Mutating a minibinder against an Undibacterium histidine phosphatase family protein

The target was a histidine phosphatase family protein from Undibacterium.

Target sequence: MLLHLIRHTRPLIAPGICYGQSDVAVTSSDCSSLAARLKPCWPAHIPVYSSPLQRCTRLADLLHPTPLIDPRIMELNFGHWEMQAWEQISRSEIDAWAADVVHYRPGQQENLVQMAGRVSAFLGDLHATAEPEAVIVCHAGVIKMIAAWENALGSVGIAQRAVQSKDEFSYGCCIDINIVM

Starting minibinder: PPTPEELREVERYSDLFREVADRFPPEVFQNPGLREEVLREMARILGKDRRLIDLLEDRWLREELARRFQ

A model of the two together, with the target as the first chain:
């Protein structure tokens, strides 16, 4: 199954703020420009899936009249860290995260194993639709999980592989990945 | 907390610190013993006092984690 993974456009928030699942906005002009560039590259009836967060749905609504909203492709839940500057989060919490990026729950909510689990469940359901390709409007963390995904690997293994990736995904990038179940 | 002058120095040397840090595996900075040795060497290479290196490393680590997971 061919997946067209899109990272949302630049959020309207100061640089250096942790936002995770906080519902930050984007500009309409950035979404319109990106949609105009991407839509001609796909079949007219391609299914579009989106994170429920507005920085994703604003673009998804321009790509398809009825995008399929799925909370399993939201960014990592950074809990109590959200809406704080990264530099204001305590160094001891940052060190705890850096020492165990796979299992530590930044902001006391979600770790990468849990995120890999919900993204894997989404991919399983997506594969069951038998669609040959789909567009997924989501977040950098979700793209990392999908890029690290393998059916036999399990959530811990996917999280471990995602942590070791040096891939960077700019705002508004489109990454094509062929998923084999 | 860092002074405005220290923040200016952090901005000035942040790209150079990142360039040198990228020569090491990320795991080095996650191991306290190896991190200490690398930071001591960076202070020597950059010709800067340890406090500035600590401020640079702190900003760098937060940015690396944020970039990779947000």
């Amino acid at each position: 199954m061919l997946l067209h993974l899109i990272r949302h456009t630049r959020p309207l928030i100061a640089p250096g703020i942790c936002y995770g699942q906080s519902d930050v906005a984007v500009t309409s002009s950035d979404c319109s420009s990106l949609a105009a560039r991407l839509k001609p590259c796909w079949p007219a009836h391609i299914p579009v899936y989106s994170s429920p967060l507005q920085r994703c749905t604003r673009l998804a609504d321009l790509l398809h009249p009825t995008p399929l909203i799925d909370p399993r492709i939201m960014e990592l839940n950074f809990g109590h860290w959200e809406m704080q500057a990264w530099e204001q989060i305590s160094r001891s919490e940052i060190d705890a995260w850096a020492a165990d990026v796979v299992h530590y729950r930044p902001g006391q909510q979600e770790n990468l194993v849990q995120m890999a689990g919900r993204v894997s469940a989404f991919l399983g359901d997506l594969h069951a639709t038998a669609e040959p390709e789909a567009v997924i409007v989501c977040h950098a963390g979700v793209i990392k999980m999908i890029a690290a995904w393998e059916n036999a690997l399990g959530s811990v293994g996917i999280a471990q592989r995602a942590v070791q990736s040096k891939d960077e995904f700019s705002y508004g990038c489109c990454i094509d990945i062929n998923i084999v179940m | 907390p860092p002074t405005p002058e220290e923040l200016r120095e952090v901005e000035r040397y942040s790209d150079l610190f990142r360039e040198v840090a990228d020569r090491f595996p990320p795991e080095v900075f996650q191991n306290p013993g190896l991190r200490e040795e690398v930071l001591r060497e960076m202070a020597r290479i950059l010709g800067k006092d340890r406090r500035l290196i600590d401020l640079l490393e702190d900003r760098w680590l937060r940015e690396e984690l944020a970039r990779r997971f947000q």

All structures and outcomes here were predicted by computer, and none was measured in an experiment.

1. Let's begin with R62E. In the starting design, our first baseline, R62 on the binder's third helix hydrogen-bonded to the backbone of target W86 and I89 and lay against W86, E87 and I94. Predicted affinity was far lower with glutamate, and the binder could not be placed reliably. Glutamate cannot donate hydrogen bonds to backbone carbonyls as arginine does, and its charge probably sat badly beside target E87.

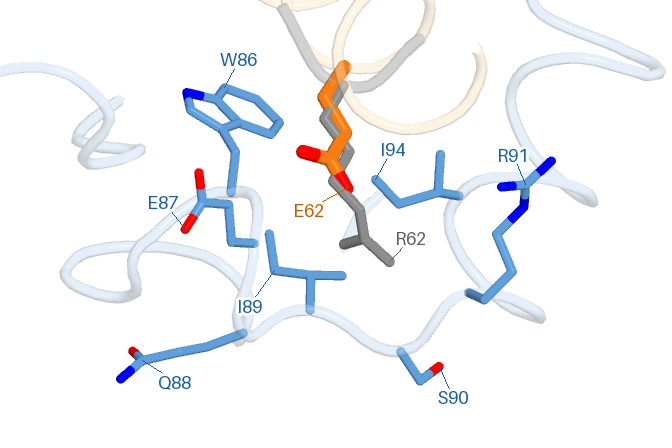
R62E beside target W86, E87, I89 and I94, with the old side chain gray, the new one orange and target residues blue. Here and below, any dashes link polar atoms that lie close in one sampled model; the text goes by what most predictions agree on, which may be fewer bonds.

2. Next came L7E/R68L. Binder L7, on the first helix, had no consistent target contact, while R68 hydrogen-bonded to the backbone of target V163. The pair was predicted to boost binding and became the baseline. L68 now rested against V163, and binder F69 traded target V101 and V163 for E75, F78 and G141. E7 found no partner, so a better nonpolar fit at 68 is the likelier explanation, though neither mutation was tried alone.

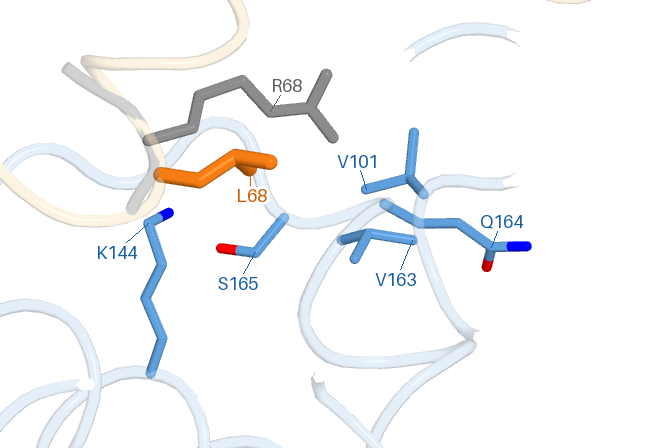
R68L with target V101, K144 and V163.

3. R62E/F69W changed both the backbone-binding arginine and the binder's F69, which sat among target E75, L76, F78, W97, L112 and G141. This variant was predicted to diminish binding sharply, and the baseline stayed. No dependable arrangement of the complex emerged. Since R62E had done similar damage alone, we cannot tell whether the pocket had room for tryptophan.

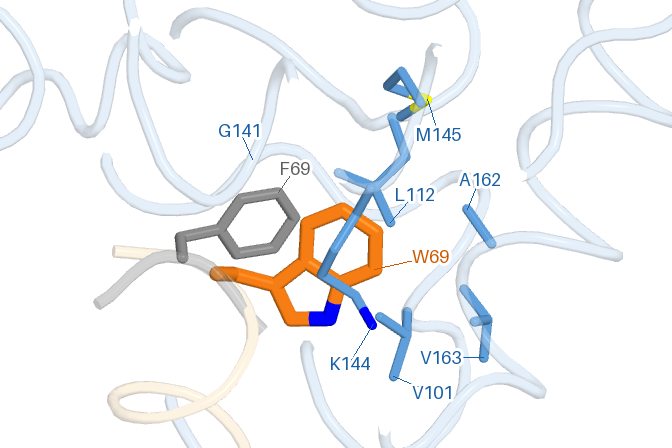
F69W among target V101, L112, G141, K144 and V163.

4. Now consider R35Y/A66L. R35, on the binder's second helix, lay near the similarly charged target R91, and A66 touched target W86. Predicted affinity was lower, so neither mutation was kept. Y35 made no lasting contact, while L66 still met W86. Removing a like-charge pairing sounds helpful, but R35 had formed a salt bridge with target D95 in the starting design and may still have offered some attraction. The leucine's share could not be separated.

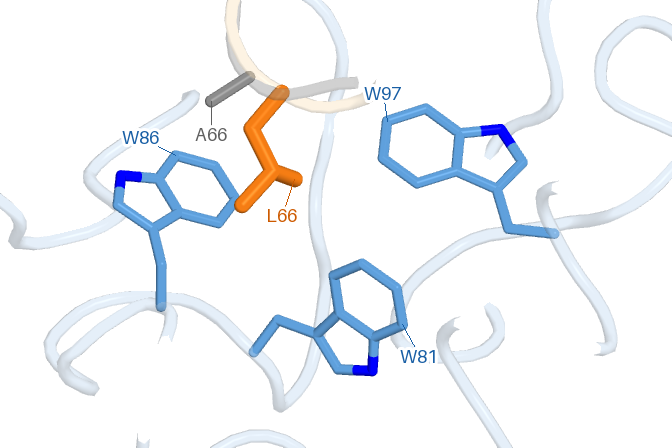
A66L near target W81, W86 and W97.

5. In R62L/L65F, the binder gave up the arginine that held the backbone of target W86 and I89, along with a leucine lying against target W97 and A98. The result was much lower predicted affinity, and the variant was dropped. Its placement was too uncertain to read contacts from. A leucine side chain cannot hydrogen-bond, which could account for the loss, although crowding by the ring at 65 was also possible.

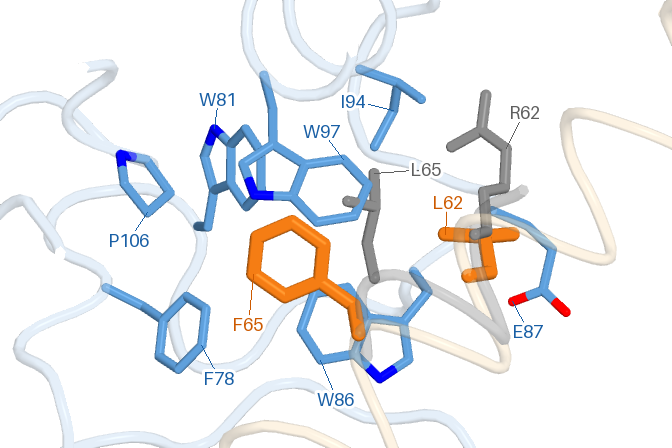
R62L/L65F with target W86, E87, I94 and W97.

6. D58A/L68R removed the binder's D58 salt bridge to target R91 and restored arginine where L68 had touched target V163. Together they were predicted to diminish binding greatly, and both were discarded. A58 still touched R91 but had no charge to offer. R68 lay against target K144 and near K166, while binder L65 and F69 lost some packing. A lost ion pair and a positive charge among lysines could each have contributed.

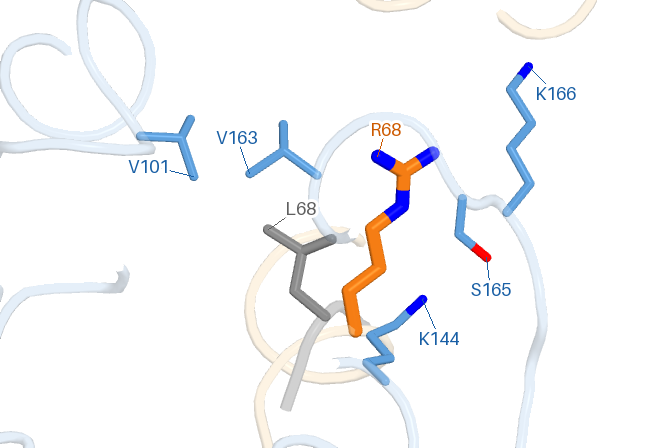
L68R beside target K144, V163 and K166.

7. A66V/L68Q altered the binder residues touching target W86 and V163, respectively. Predicted affinity came out lower, leaving the baseline in place. V66 stayed on W86, and Q68 met target K144 and hydrogen-bonded to the V163 backbone. Binder F69 lost E75, F78 and G141, the very target contacts it had gained when L68 arrived. That suggests leucine helped seat the neighbouring ring, although valine's part was not isolated.

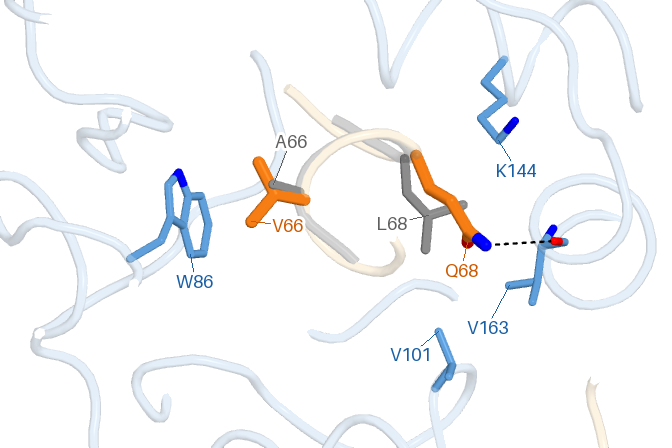
A66V/L68Q with target W86, V101, K144 and V163.

8. R62Q/Q70M paired a change at the backbone-binding arginine with one at the binder's C terminus, where Q70 hydrogen-bonded to target R7, I17 and W86 and touched Y19. Here predicted affinity was far lower, and the variant was set aside. Q62 kept only the contact with target I94, and M70 merely grazed its surroundings. Glutamine can donate hydrogen bonds, so position 62 seemed to need arginine's reach or charge as well, though the terminal change may have added to the loss.

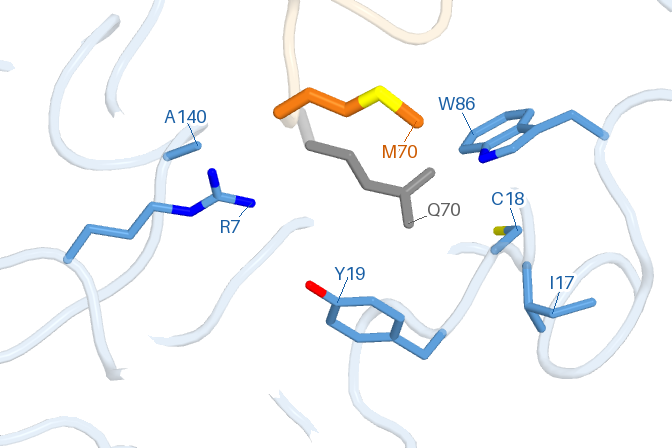
Q70M near target R7, I17, Y19 and W86.

9. R35N came on its own, replacing the binder arginine near target R91 with a short, neutral side chain. It was predicted to diminish binding and was not retained. N35 had no regular partner, and binder L65 and F69 lost target A98 and E75, respectively. Arginine apparently contributed more than any repulsion cost, perhaps through attraction to target D95. The change at 35 might therefore have been enough to explain variant 4.

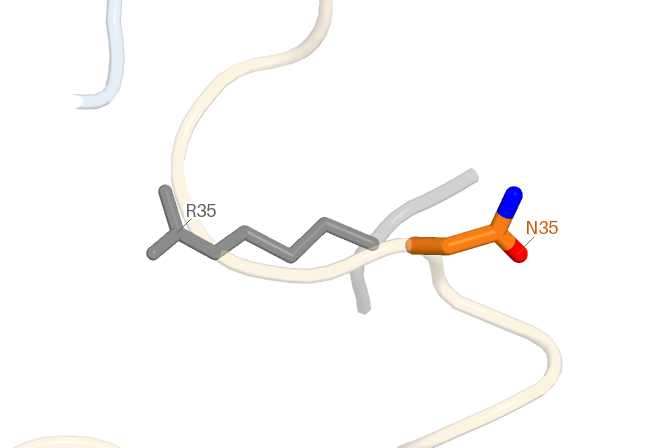
R35N, with the old binder overlaid on the new pose and no target residue near enough to draw.

10. L39I/R40E changed two residues on the binder's second helix, neither in sustained contact with the target. Predicted affinity was higher, and both mutations entered the baseline. The new side chains did not engage the target either, but binder Q30 now touched target V101, while F69 lost target E75. The contacts do not really explain this gain; altered helix packing or overall charge is only a guess.

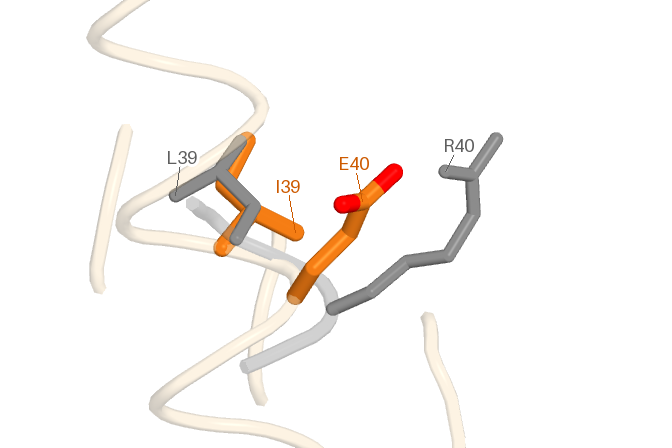
L39I/R40E, with no target residue within drawing range.

11. Take E27Y/Q70I. Binder E27, in a loop, only brushed target Q164, whereas Q70 hydrogen-bonded to the backbone of target I17 and Y19 and touched C18, Y19 and W86. Predicted affinity was essentially unchanged, so the baseline stood. Y27 found no stable contact, I70 skimmed target R7, W86 and A140, and binder F69 picked up target L76. The terminal glutamine's hydrogen bonds thus looked dispensable, perhaps because chain ends tend to be mobile.

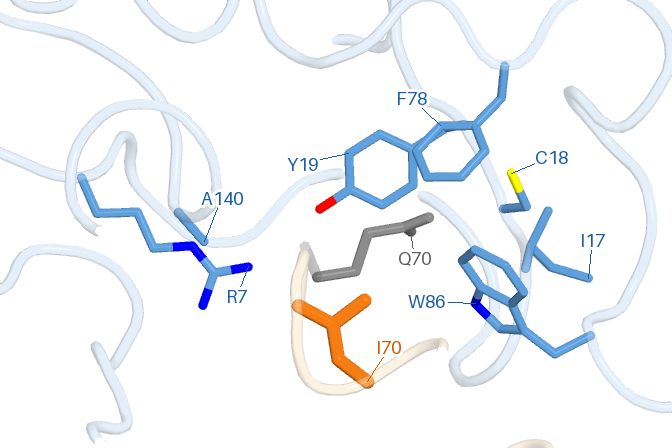
Q70I with target R7, I17, Y19, W86 and A140.

12. R62V/R67W replaced two binder arginines, one bonded to the backbone of target W86 and I89, the other salt-bridged to target E168. The combination was predicted to diminish binding severely and went no further. V62 touched W86 and I94, and W67 lay along target K166, D167 and E168. Nonpolar contact seemed a poor substitute for the polar interactions, and the earlier variants point to position 62 for at least part of the cost.

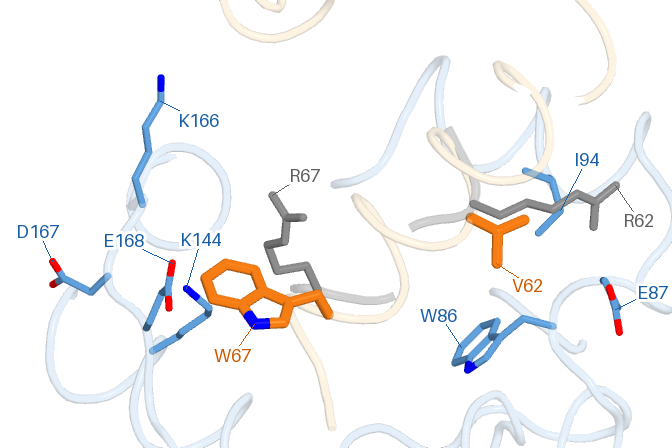
R62V/R67W with target W86, I94, K166, D167 and E168.

13. A66I enlarged the binder alanine that faced target W86. This single mutation was predicted to boost binding and gave us a new baseline. I66 kept the W86 contact, probably covering the indole more fully. Binder F69 gained target L76, and Q70 exchanged its earlier contacts for a backbone-to-backbone hydrogen bond with target F169. Leucine and valine at 66 had each come with a second mutation, so either those companions masked a benefit or isoleucine's shape fitted better.

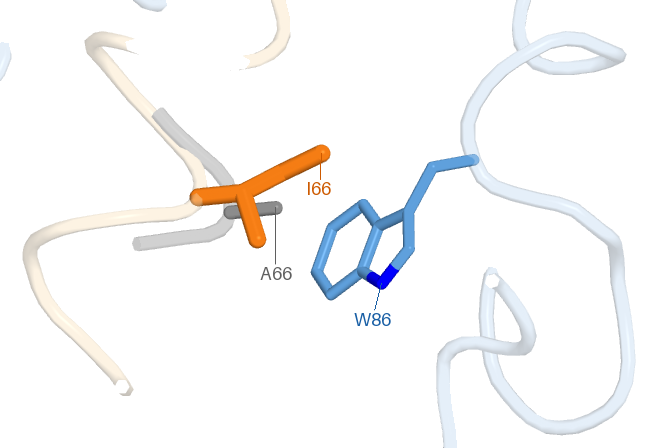
A66I next to target W86.

14. L65Y/Q70D changed the binder leucine resting on target W97 and A98 and the terminal glutamine, whose backbone bonded to target F169. Predicted affinity was much lower, and the baseline held. Yet the new contacts looked attractive: Y65 added target V101, and D70 formed a salt bridge with target R7. Binder F29 did lose V101, so tyrosine may have displaced it, but the contacts alone do not explain so large a drop.

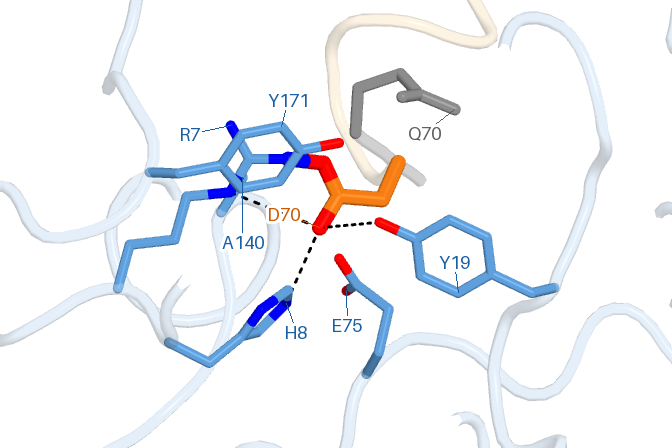
Q70D near target R7, H8, Y19 and E75, with the old binder overlaid on the new pose.

15. E57W/R62W put tryptophans where the binder had a salt bridge to target R91 and hydrogen bonds to the backbone of target W86 and I89. These mutations were predicted to diminish binding heavily, and neither was adopted. W57 had no persistent contact, while W62 lay among target C18, W81, W86, I89 and I94. The binder shifted, pulling I66 off W86, and F29 and Q30 off target V101. Added bulk and lost polar anchors probably unseated it.

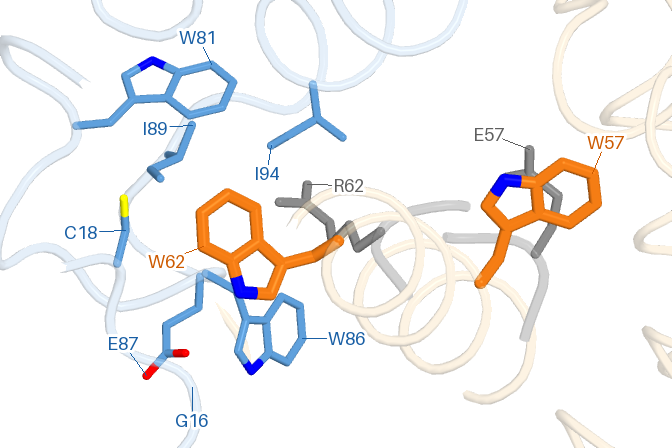
E57W/R62W with target C18, W81, W86, I89 and I94.

16. F69L/Q70Y altered the binder ring nestled among target L76, F78, W97, L112 and G141, plus the terminal residue bonded to target F169. Predicted affinity was lower, and the baseline remained. L69 kept F78, W97 and L112 and made a backbone hydrogen bond with G141, but lost L76, while Y70 moved onto target W86. Leucine probably filled the pocket less completely, though tyrosine may have shared the blame.

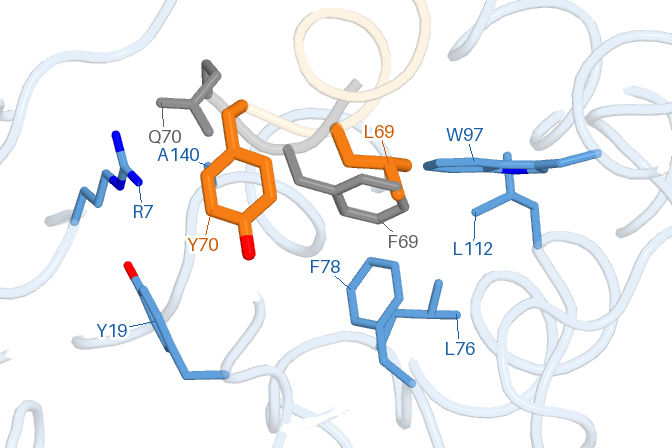
F69L/Q70Y with target R7, Y19, L76, F78, W97 and L112.

The best design overall was variant 13, carrying L7E/L39I/R40E/A66I/R68L. Its predicted affinity was far higher than the starting design's, and its interface was modelled with confidence.

Final sequence: PPTPEEEREVERYSDLFREVADRFPPEVFQNPGLREEVIEEMARILGKDRRLIDLLEDRWLREELIRLFQ

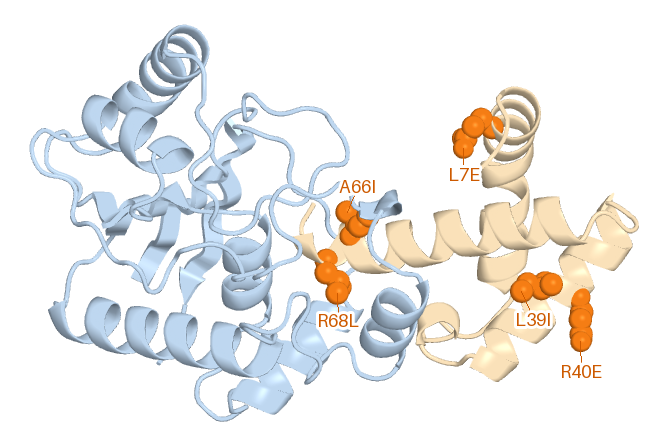
The final complex, with the target pale blue, the binder pale orange and side chains that differ from the start as orange spheres.

So what did this target want? The predictions favored an interface carried by the binder's third helix, with arginine at 62 reaching the backbone of target W86 and I89. Every variant that replaced it had far lower predicted affinity, although only glutamate was tried alone. Beside it, they favored a nonpolar face: leucine at 65 on target W97 and A98, isoleucine at 66 on W86, leucine at 68 on V163, and phenylalanine at 69 in the pocket lined by L76, F78, W97 and L112. Of these, only isoleucine's benefit was isolated.

Around that core, the predictions favored keeping binder E57 and D58 opposite target R91, and binder R35 near target D95. Position 70 appeared more forgiving, at least of isoleucine. Along with losing R62, the changes to avoid were polar or positive side chains at 68, aromatic rings at 65, and trading salt bridges for bulk, with the caution that those lessons came from paired mutations.